The target is a DUF4174 domain-containing protein from Marinomonas.

Target sequence: MKMLYQAILFSLLWSLSVQASGLPTLSDLSRFRWENRLVLIDNDKNHTETLTWLVQKNAEVNGRDILWFILHQDSVATNYSGKITSDFASQVRQIYRIGQSQMLLIGKDGGVKSRLDQVDLQAIFTEIDAMPMRRREMRD

Starting minibinder sequence: EPATLSDPADKRLGDRIIKQFRPKVEAAKGDKAALDAVLNELKEVFDKKGADDDIMAYVLDQLDL

The two are predicted to dock like this:
């Protein structure tokens, strides 16, 4: 009986771990190199408007492999489906030195491609569409 | 239409990666799991070598990936 109970508990823990961790909890952004472009926004004053626009442009966002993160003090809004650590906003601000009301575009190579002093999402799409990897993605 | 590289140092880096990976890609041909493993190894090399968007596009085009 004891061995059967332990085997059942082990199987449950294994199954829960597999199902619960389909996406990793983020504390940094390095895992997205060559997978996603990243858009980082520190936007205390226009948060709702920016979020609404990003949701309205979801097809264009997804078509460019964009993960976006809006930092509002210690809160983060994102299209990443997994969990984010409580220190994510402070880590991102420290690593990328993002200032209030700035928007950053990070390419698939992990390089900062644009740093804007205002939120301008159409400018980010234009910048992405000029990239060689984007042009390759749009073939066929 | 294949990507091209104008910086000779970038082209030399890209050409070295292509030389390393062309036999691996050939060996993985027709085996999706093997090809996925080769792609993951290639991504690690891009990260280690600091390949930018231009170099990655060039290498992937030359390897027909």
């Amino acid at each position: 009986m004891k061995m059967l109970y332990q085997a059942i508990l082990f199987s449950l823990l294994w199954s829960l771990s597999v199902q619960a961790s389909g996406l990793p909890t983020l504390s940094d952004l390095s895992r997205f190199r060559w997978e996603n472009r990243l858009v980082l926004i520190d936007n205390d004053k226009n948060h709702t408007e920016t979020l609404t626009w990003l949701v309205q442009k979801n097809a264009e966002v997804n078509g460019r492999d964009i993960l976006w993160f809006i930092l509002h003090q210690d809160s983060v809004a994102t299209n990443y489906s997994g969990k984010i650590t409580s220190d994510f906003a402070s880590q991102v601000r420290q690593i990328y030195r993002i200032g209030q009301s700035q928007m950053l575009l990070i390419g698939k190579d992990g390089g900062v491609k644009s740093r804007l002093d205002q939120v301008d999402l159409q400018a980010i799409f234009t910048e992405i569409d000029a990239m060689p990897m984007r042009r390759r993605e749009m073939r066929d | 239409e294949p990507a091209t590289l104008s910086d000779p140092a970038d082209k030399r880096l890209g050409d070295r990666i292509i030389k390393q990976f062309r036999p691996k890609v050939e060996a993985a041909k027709g085996d999706k799991a093997a090809l996925d493993a080769v792609l993951n190894e290639l991504k690690e090399v891009f990260d280690k070598k600091g390949a930018d968007d231009d170099i990655m596009a060039y290498v992937l085009d030359q390897l027909d990936l």

All structures and effects on binding here are computed, not measured, and reflect how a structure prediction model judges the interface.

## Candidate 1

Problem: Does A57M, in the binder's helix 3, improve on the starting design?

Solution: It ranks worse. Methionine offers a longer nonpolar side chain, but neither design has a reliable placement on the target, so contacts cannot explain the result.

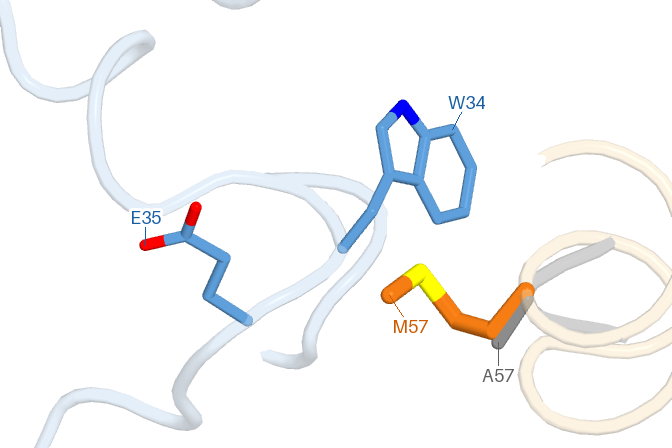
A57M near target W34 and E35, with the old binder overlaid on the new pose, the old side chain gray, the new one orange and target residues blue. In every panel, a dashed line is a polar contact in that particular model; the text counts only contacts that most of the models share.

## Candidate 2

Problem: How do K43W and D47E fare together in helix 2?

Solution: The calculation disfavors them. An aromatic ring replaces a positive charge and an acidic side chain lengthens, while the binder's position stays uncertain.

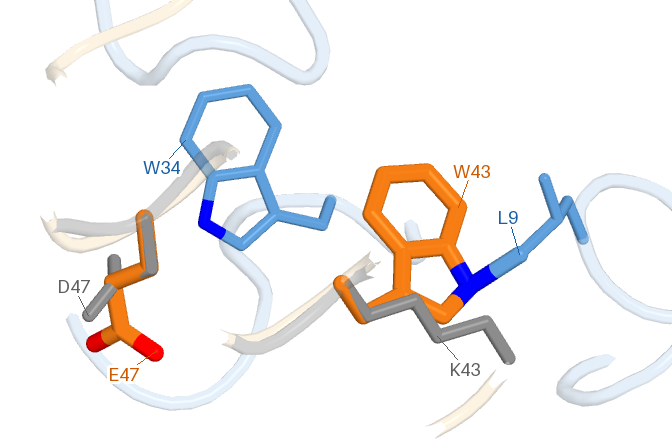
K43W and D47E near target L9 and W34, with the old binder overlaid.

## Candidate 3

Problem: What happens with E1R at the binder's N-terminus and K43I in helix 2?

Solution: The pair is predicted to be damaging. One substitution reverses a charge and the other removes one, and no dependable interface emerges.

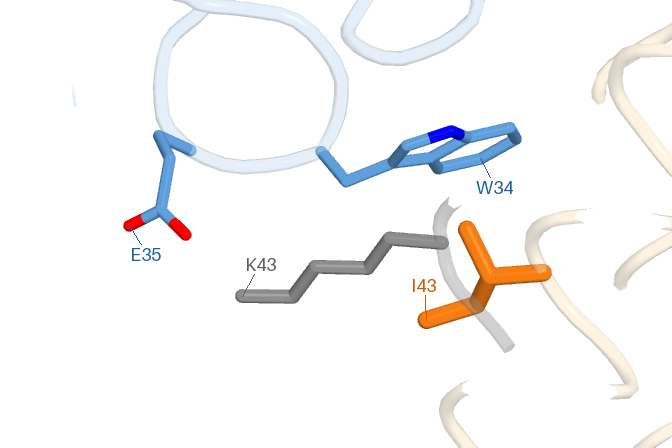
K43I with target W34 and E35.

## Candidate 4

Problem: What does L65Y do at the binder's C-terminus?

Solution: This candidate is predicted to bind more weakly. Tyrosine brings a ring and a hydroxyl, but the pose is too uncertain to assign them partners.

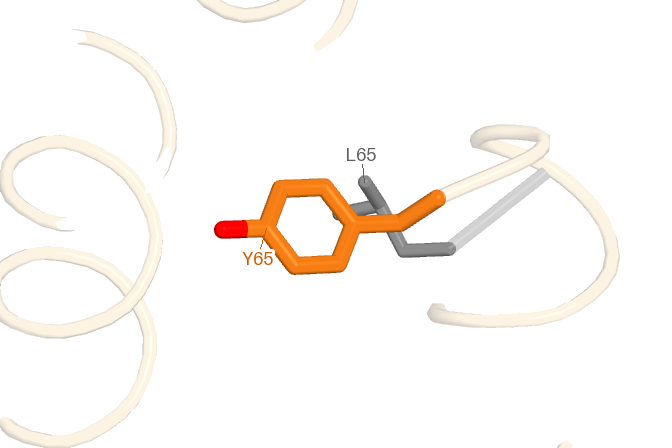
L65Y with the old binder overlaid and no target residue nearby.

## Candidate 5

Problem: How does E1K fare alongside D54Q in helix 3?

Solution: The combination ranks worse. Two acidic groups give way to an amine and a neutral amide, with no trustworthy contacts to explain the drop.

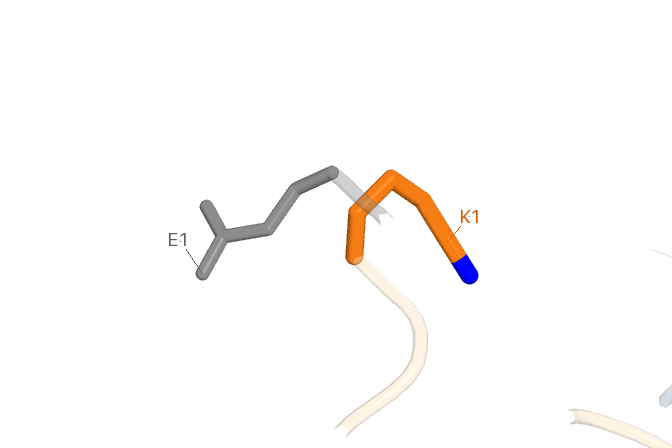
E1K with the old binder overlaid and no target residue nearby.

## Candidate 6

Problem: What is the effect of D53L in helix 3?

Solution: It is disfavored by the calculation. Leucine cannot form salt bridges as aspartate can, but the unsettled pose leaves the cause open.

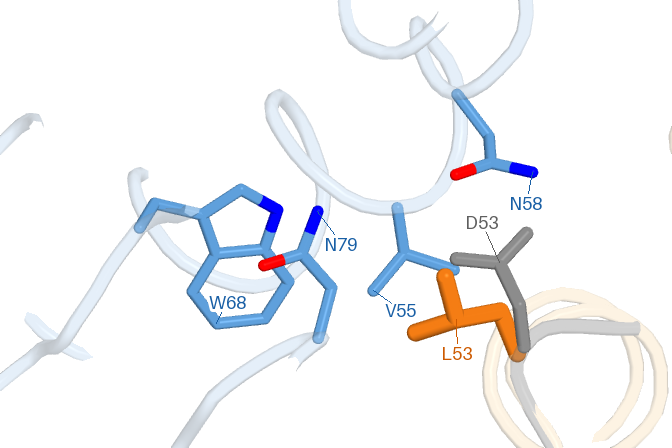
D53L near target V55, N58, W68 and N79, with the old binder overlaid.

## Candidate 7

Problem: Does A51E, in the loop between helices 2 and 3, help?

Solution: Weaker binding is predicted. The loop gains bulk and negative charge, and the binder still has no clear docking site.

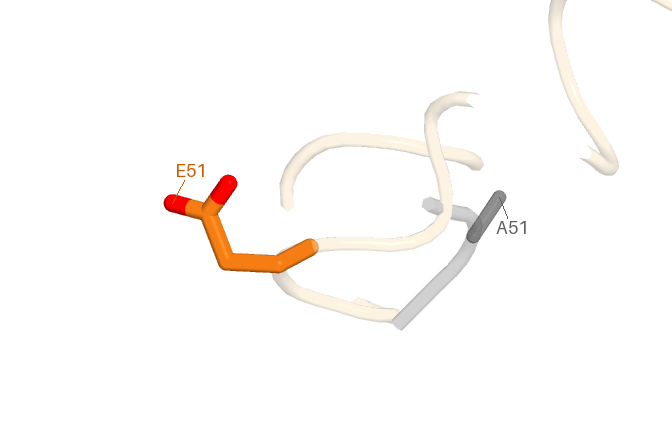
A51E with the old binder overlaid and no target residue nearby.

## Candidate 8

Problem: What follows from D61N in helix 3?

Solution: The candidate ranks worse. Asparagine keeps roughly the same shape without the charge, but no reliable contacts show why that matters.

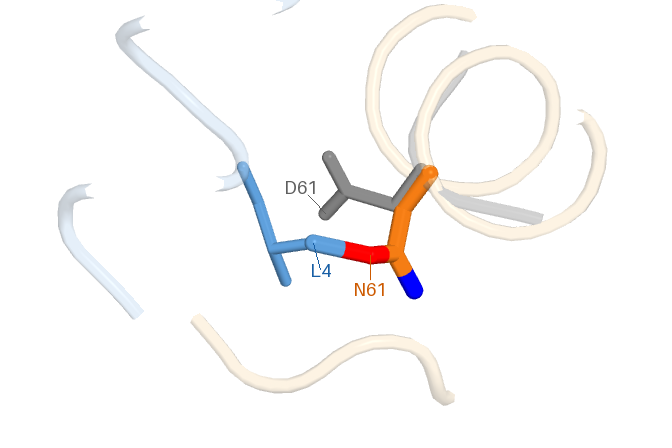
D61N near target L4, with the old binder overlaid.

## Candidate 9

Problem: How does A57M fare when joined by F46Y in helix 2?

Solution: Together they are predicted to be damaging. Both side chains grow, and the binder's placement remains unresolved.

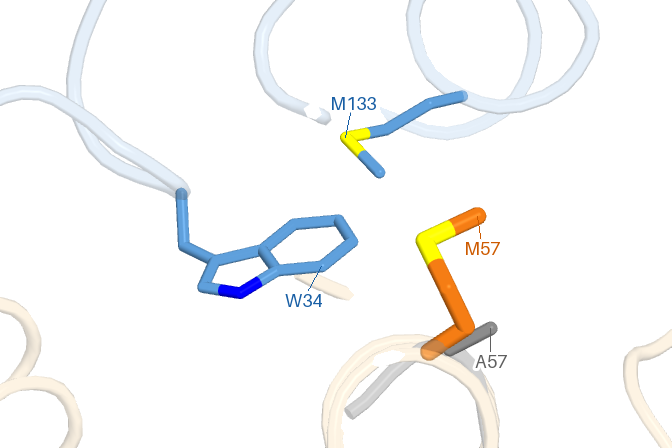
A57M near target W34 and M133, with the old binder overlaid.

## Candidate 10

Problem: What comes of D47A in helix 2 with D52Y in the following loop?

Solution: The calculation disfavors the pair. Removing these two negative charges yields no credible pose, and the starting sequence remains the best design so far.

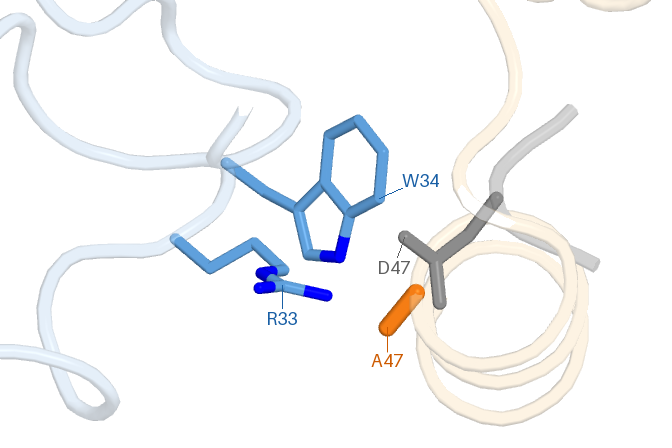
D47A with target R33 and W34.

## Candidate 11

Problem: How do F46A in helix 2 and D54N in helix 3 fare together?

Solution: They rank far better, and both are carried forward. The binder now has a defined pose, although A46 makes no consistent target contact and N54 only grazes target P132.

Those contacts hardly explain so large a gain. Losing the phenyl ring may alter how the helices pack, or a neutral amide may sit more comfortably than a charge beside proline. Neither substitution is tested alone, so neither can take the credit.

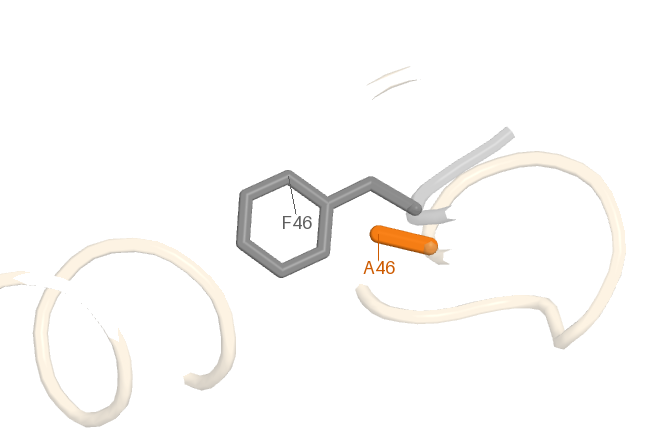
F46A with the old binder overlaid and no target residue nearby.

## Candidate 12

Problem: What does D53E, which lengthens a helix 3 side chain by one methylene, do?

Solution: It is predicted to bind far more tightly and joins the best design so far. Binder D53 rests against target P132 and forms a salt bridge with target K113, close to the like charge of target D109. E53 keeps that bridge and that acidic neighbor, but packs against target W34, D109, K113 and M133. It also hydrogen-bonds to the backbone of target K108 and uses its own backbone to bond with D109. The extra reach probably lets the acid fit this site more closely.

The whole pose shifts too. Binder K43 replaces binder K32 as the salt-bridge partner of target E35, and binder D47 gains a salt bridge to target R33 and a hydrogen bond to target W34. Binder L39 leaves target W34, while binder D36 moves away from the like charge of target E35.

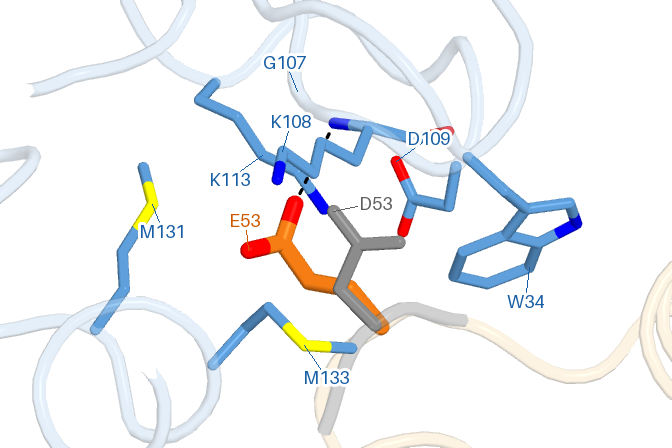
D53E among target W34, K108, D109, K113 and M133, with the old binder overlaid.

## Candidate 13

Problem: How does A57E in helix 3 compare with the best design so far?

Solution: It ranks far worse. Binder A57 nestles against target P132 and M133, whereas E57 keeps only P132. Binder E53 gains contacts with those two residues but loses its packing against target W34 and its bond to the target K108 backbone. Binder D47 gains packing against target R33 but loses its hydrogen bond to W34.

A long, charged side chain seems ill suited to this nonpolar patch. The earlier A57M result also fits a preference for something small, though it lacks a reliable pose.

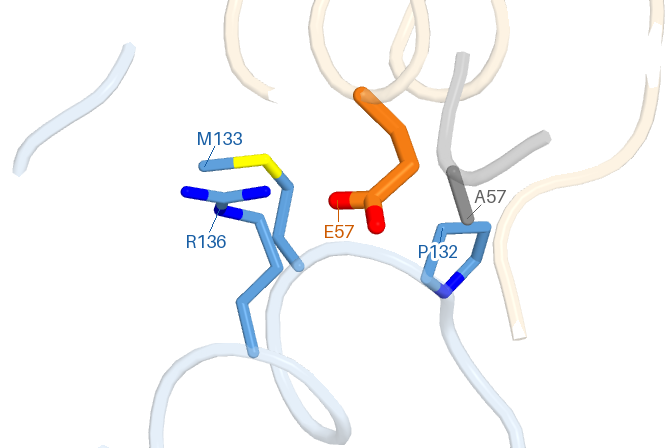
A57E with target P132, M133 and R136.

## Candidate 14

Problem: What happens with A51N in the loop and N54W in helix 3?

Solution: The calculation strongly disfavors them. Binder position 51 brushes target W34 and D109 either way, and W54 lies against target P132 as N54 does. The difference appears at binder E53, which picks up target M131 and P132 but loses its salt bridge and packing with K113 and its bond to the K108 backbone. The bulky tryptophan may displace it, although A51N could also contribute.

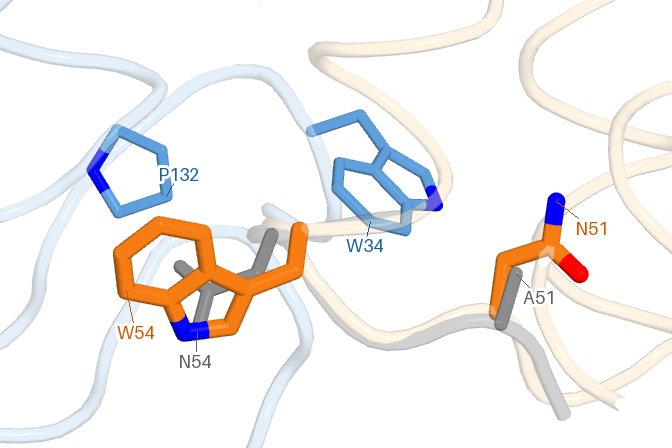
N54W and A51N with target W34 and P132.

## Candidate 15

Problem: What is the effect of P2L near the N-terminus together with D47T in helix 2?

Solution: The pair is predicted to be advantageous, and both are kept. Binder P2 has no consistent target contact, and L2 only skims target R139. Binder T47 trades the salt bridge with target R33 for packing against it and retains the hydrogen bond to target W34. Binder K43 adds a backbone hydrogen bond to W34.

Threonine's methyl and hydroxyl may suit a site offering both packing and hydrogen bonding, but the effects of the two substitutions cannot be separated.

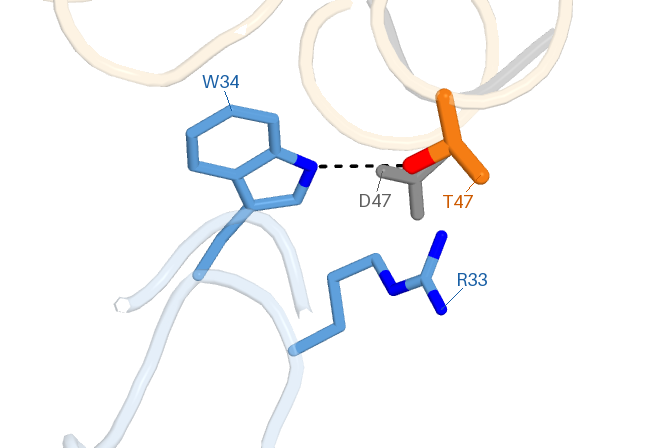
D47T with target R33 and W34.

## Candidate 16

Problem: Do L2Q near the N-terminus and K43R in helix 2 help?

Solution: This candidate ranks worse. Binder Q2 skims target R139 as L2 does. Binder R43 preserves lysine's packing and backbone hydrogen bond with target W34, along with the salt bridge to target E35. The unchanged contacts do not explain the decline.

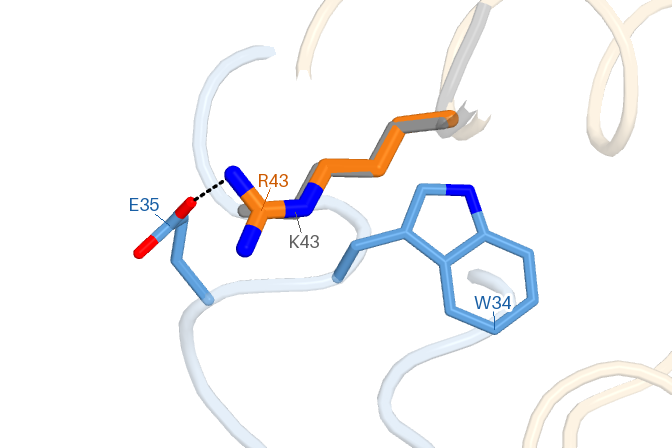
K43R with target W34 and E35.

## Candidate 17

Problem: How do E1D at the N-terminus and E53R in helix 3 fare?

Solution: Far weaker binding is predicted. Beforehand, the backbone of binder E1 bonds to target R139, and binder E53 engages target W34, K108, D109 and K113. Afterward, the binder has no reliable placement. Arginine might seem a match for target D109, but it is bulkier than glutamate and would put a positive charge beside K113. That is a plausible cause, though E1D may share in the loss.

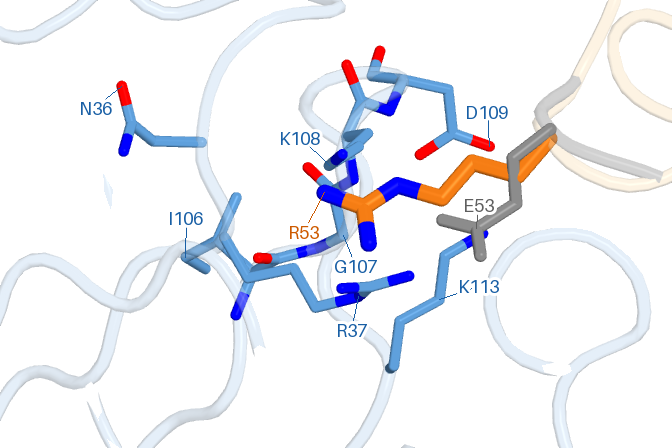
E53R laid onto the earlier design's pose, near target residues including K108, D109 and K113.

## What the predictions favor

The best design overall is candidate 15, which carries P2L, F46A, D47T, D53E and D54N. It ranks far better than the start and has a confidently predicted interface.

Final sequence: ELATLSDPADKRLGDRIIKQFRPKVEAAKGDKAALDAVLNELKEVATKKGADENIMAYVLDQLDL

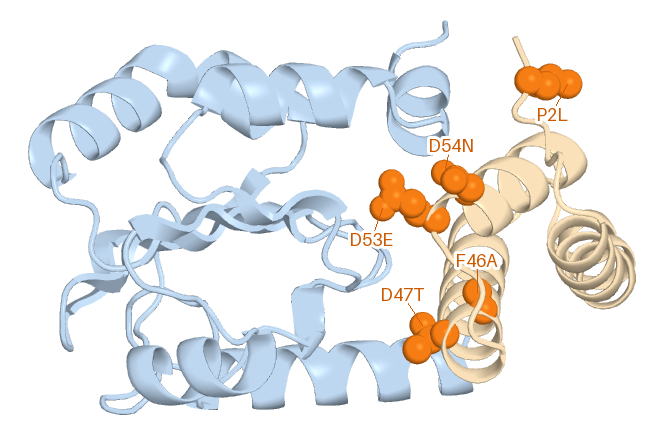
The final complex, with the target pale blue, the binder pale orange and side chains that differ from the start as orange spheres.

The clearest predicted preference is for glutamate at binder position 53, an acid long enough to pair with target K113 while reaching W34 and the K108 backbone. In helix 2, the favored design uses lysine at 43 against target W34 and E35, and a small hydrogen-bonding threonine at 47 against target R33 and W34. Alanine at 46 and asparagine at 54 are favored as a pair.

Along helix 3, nonpolar M56, A57 and L60 cover the target surface formed by W34, P132, M133 and R136, and acidic D61 pairs with target R136 and R139. The binder's two ends add backbone hydrogen bonds to these arginines.

The predictions argue against a large or charged residue at 57 and against changes that pull E53 from its partners. Arginine at 53, tryptophan at 54 and arginine at 43 also look best avoided, although each is tested only alongside another substitution.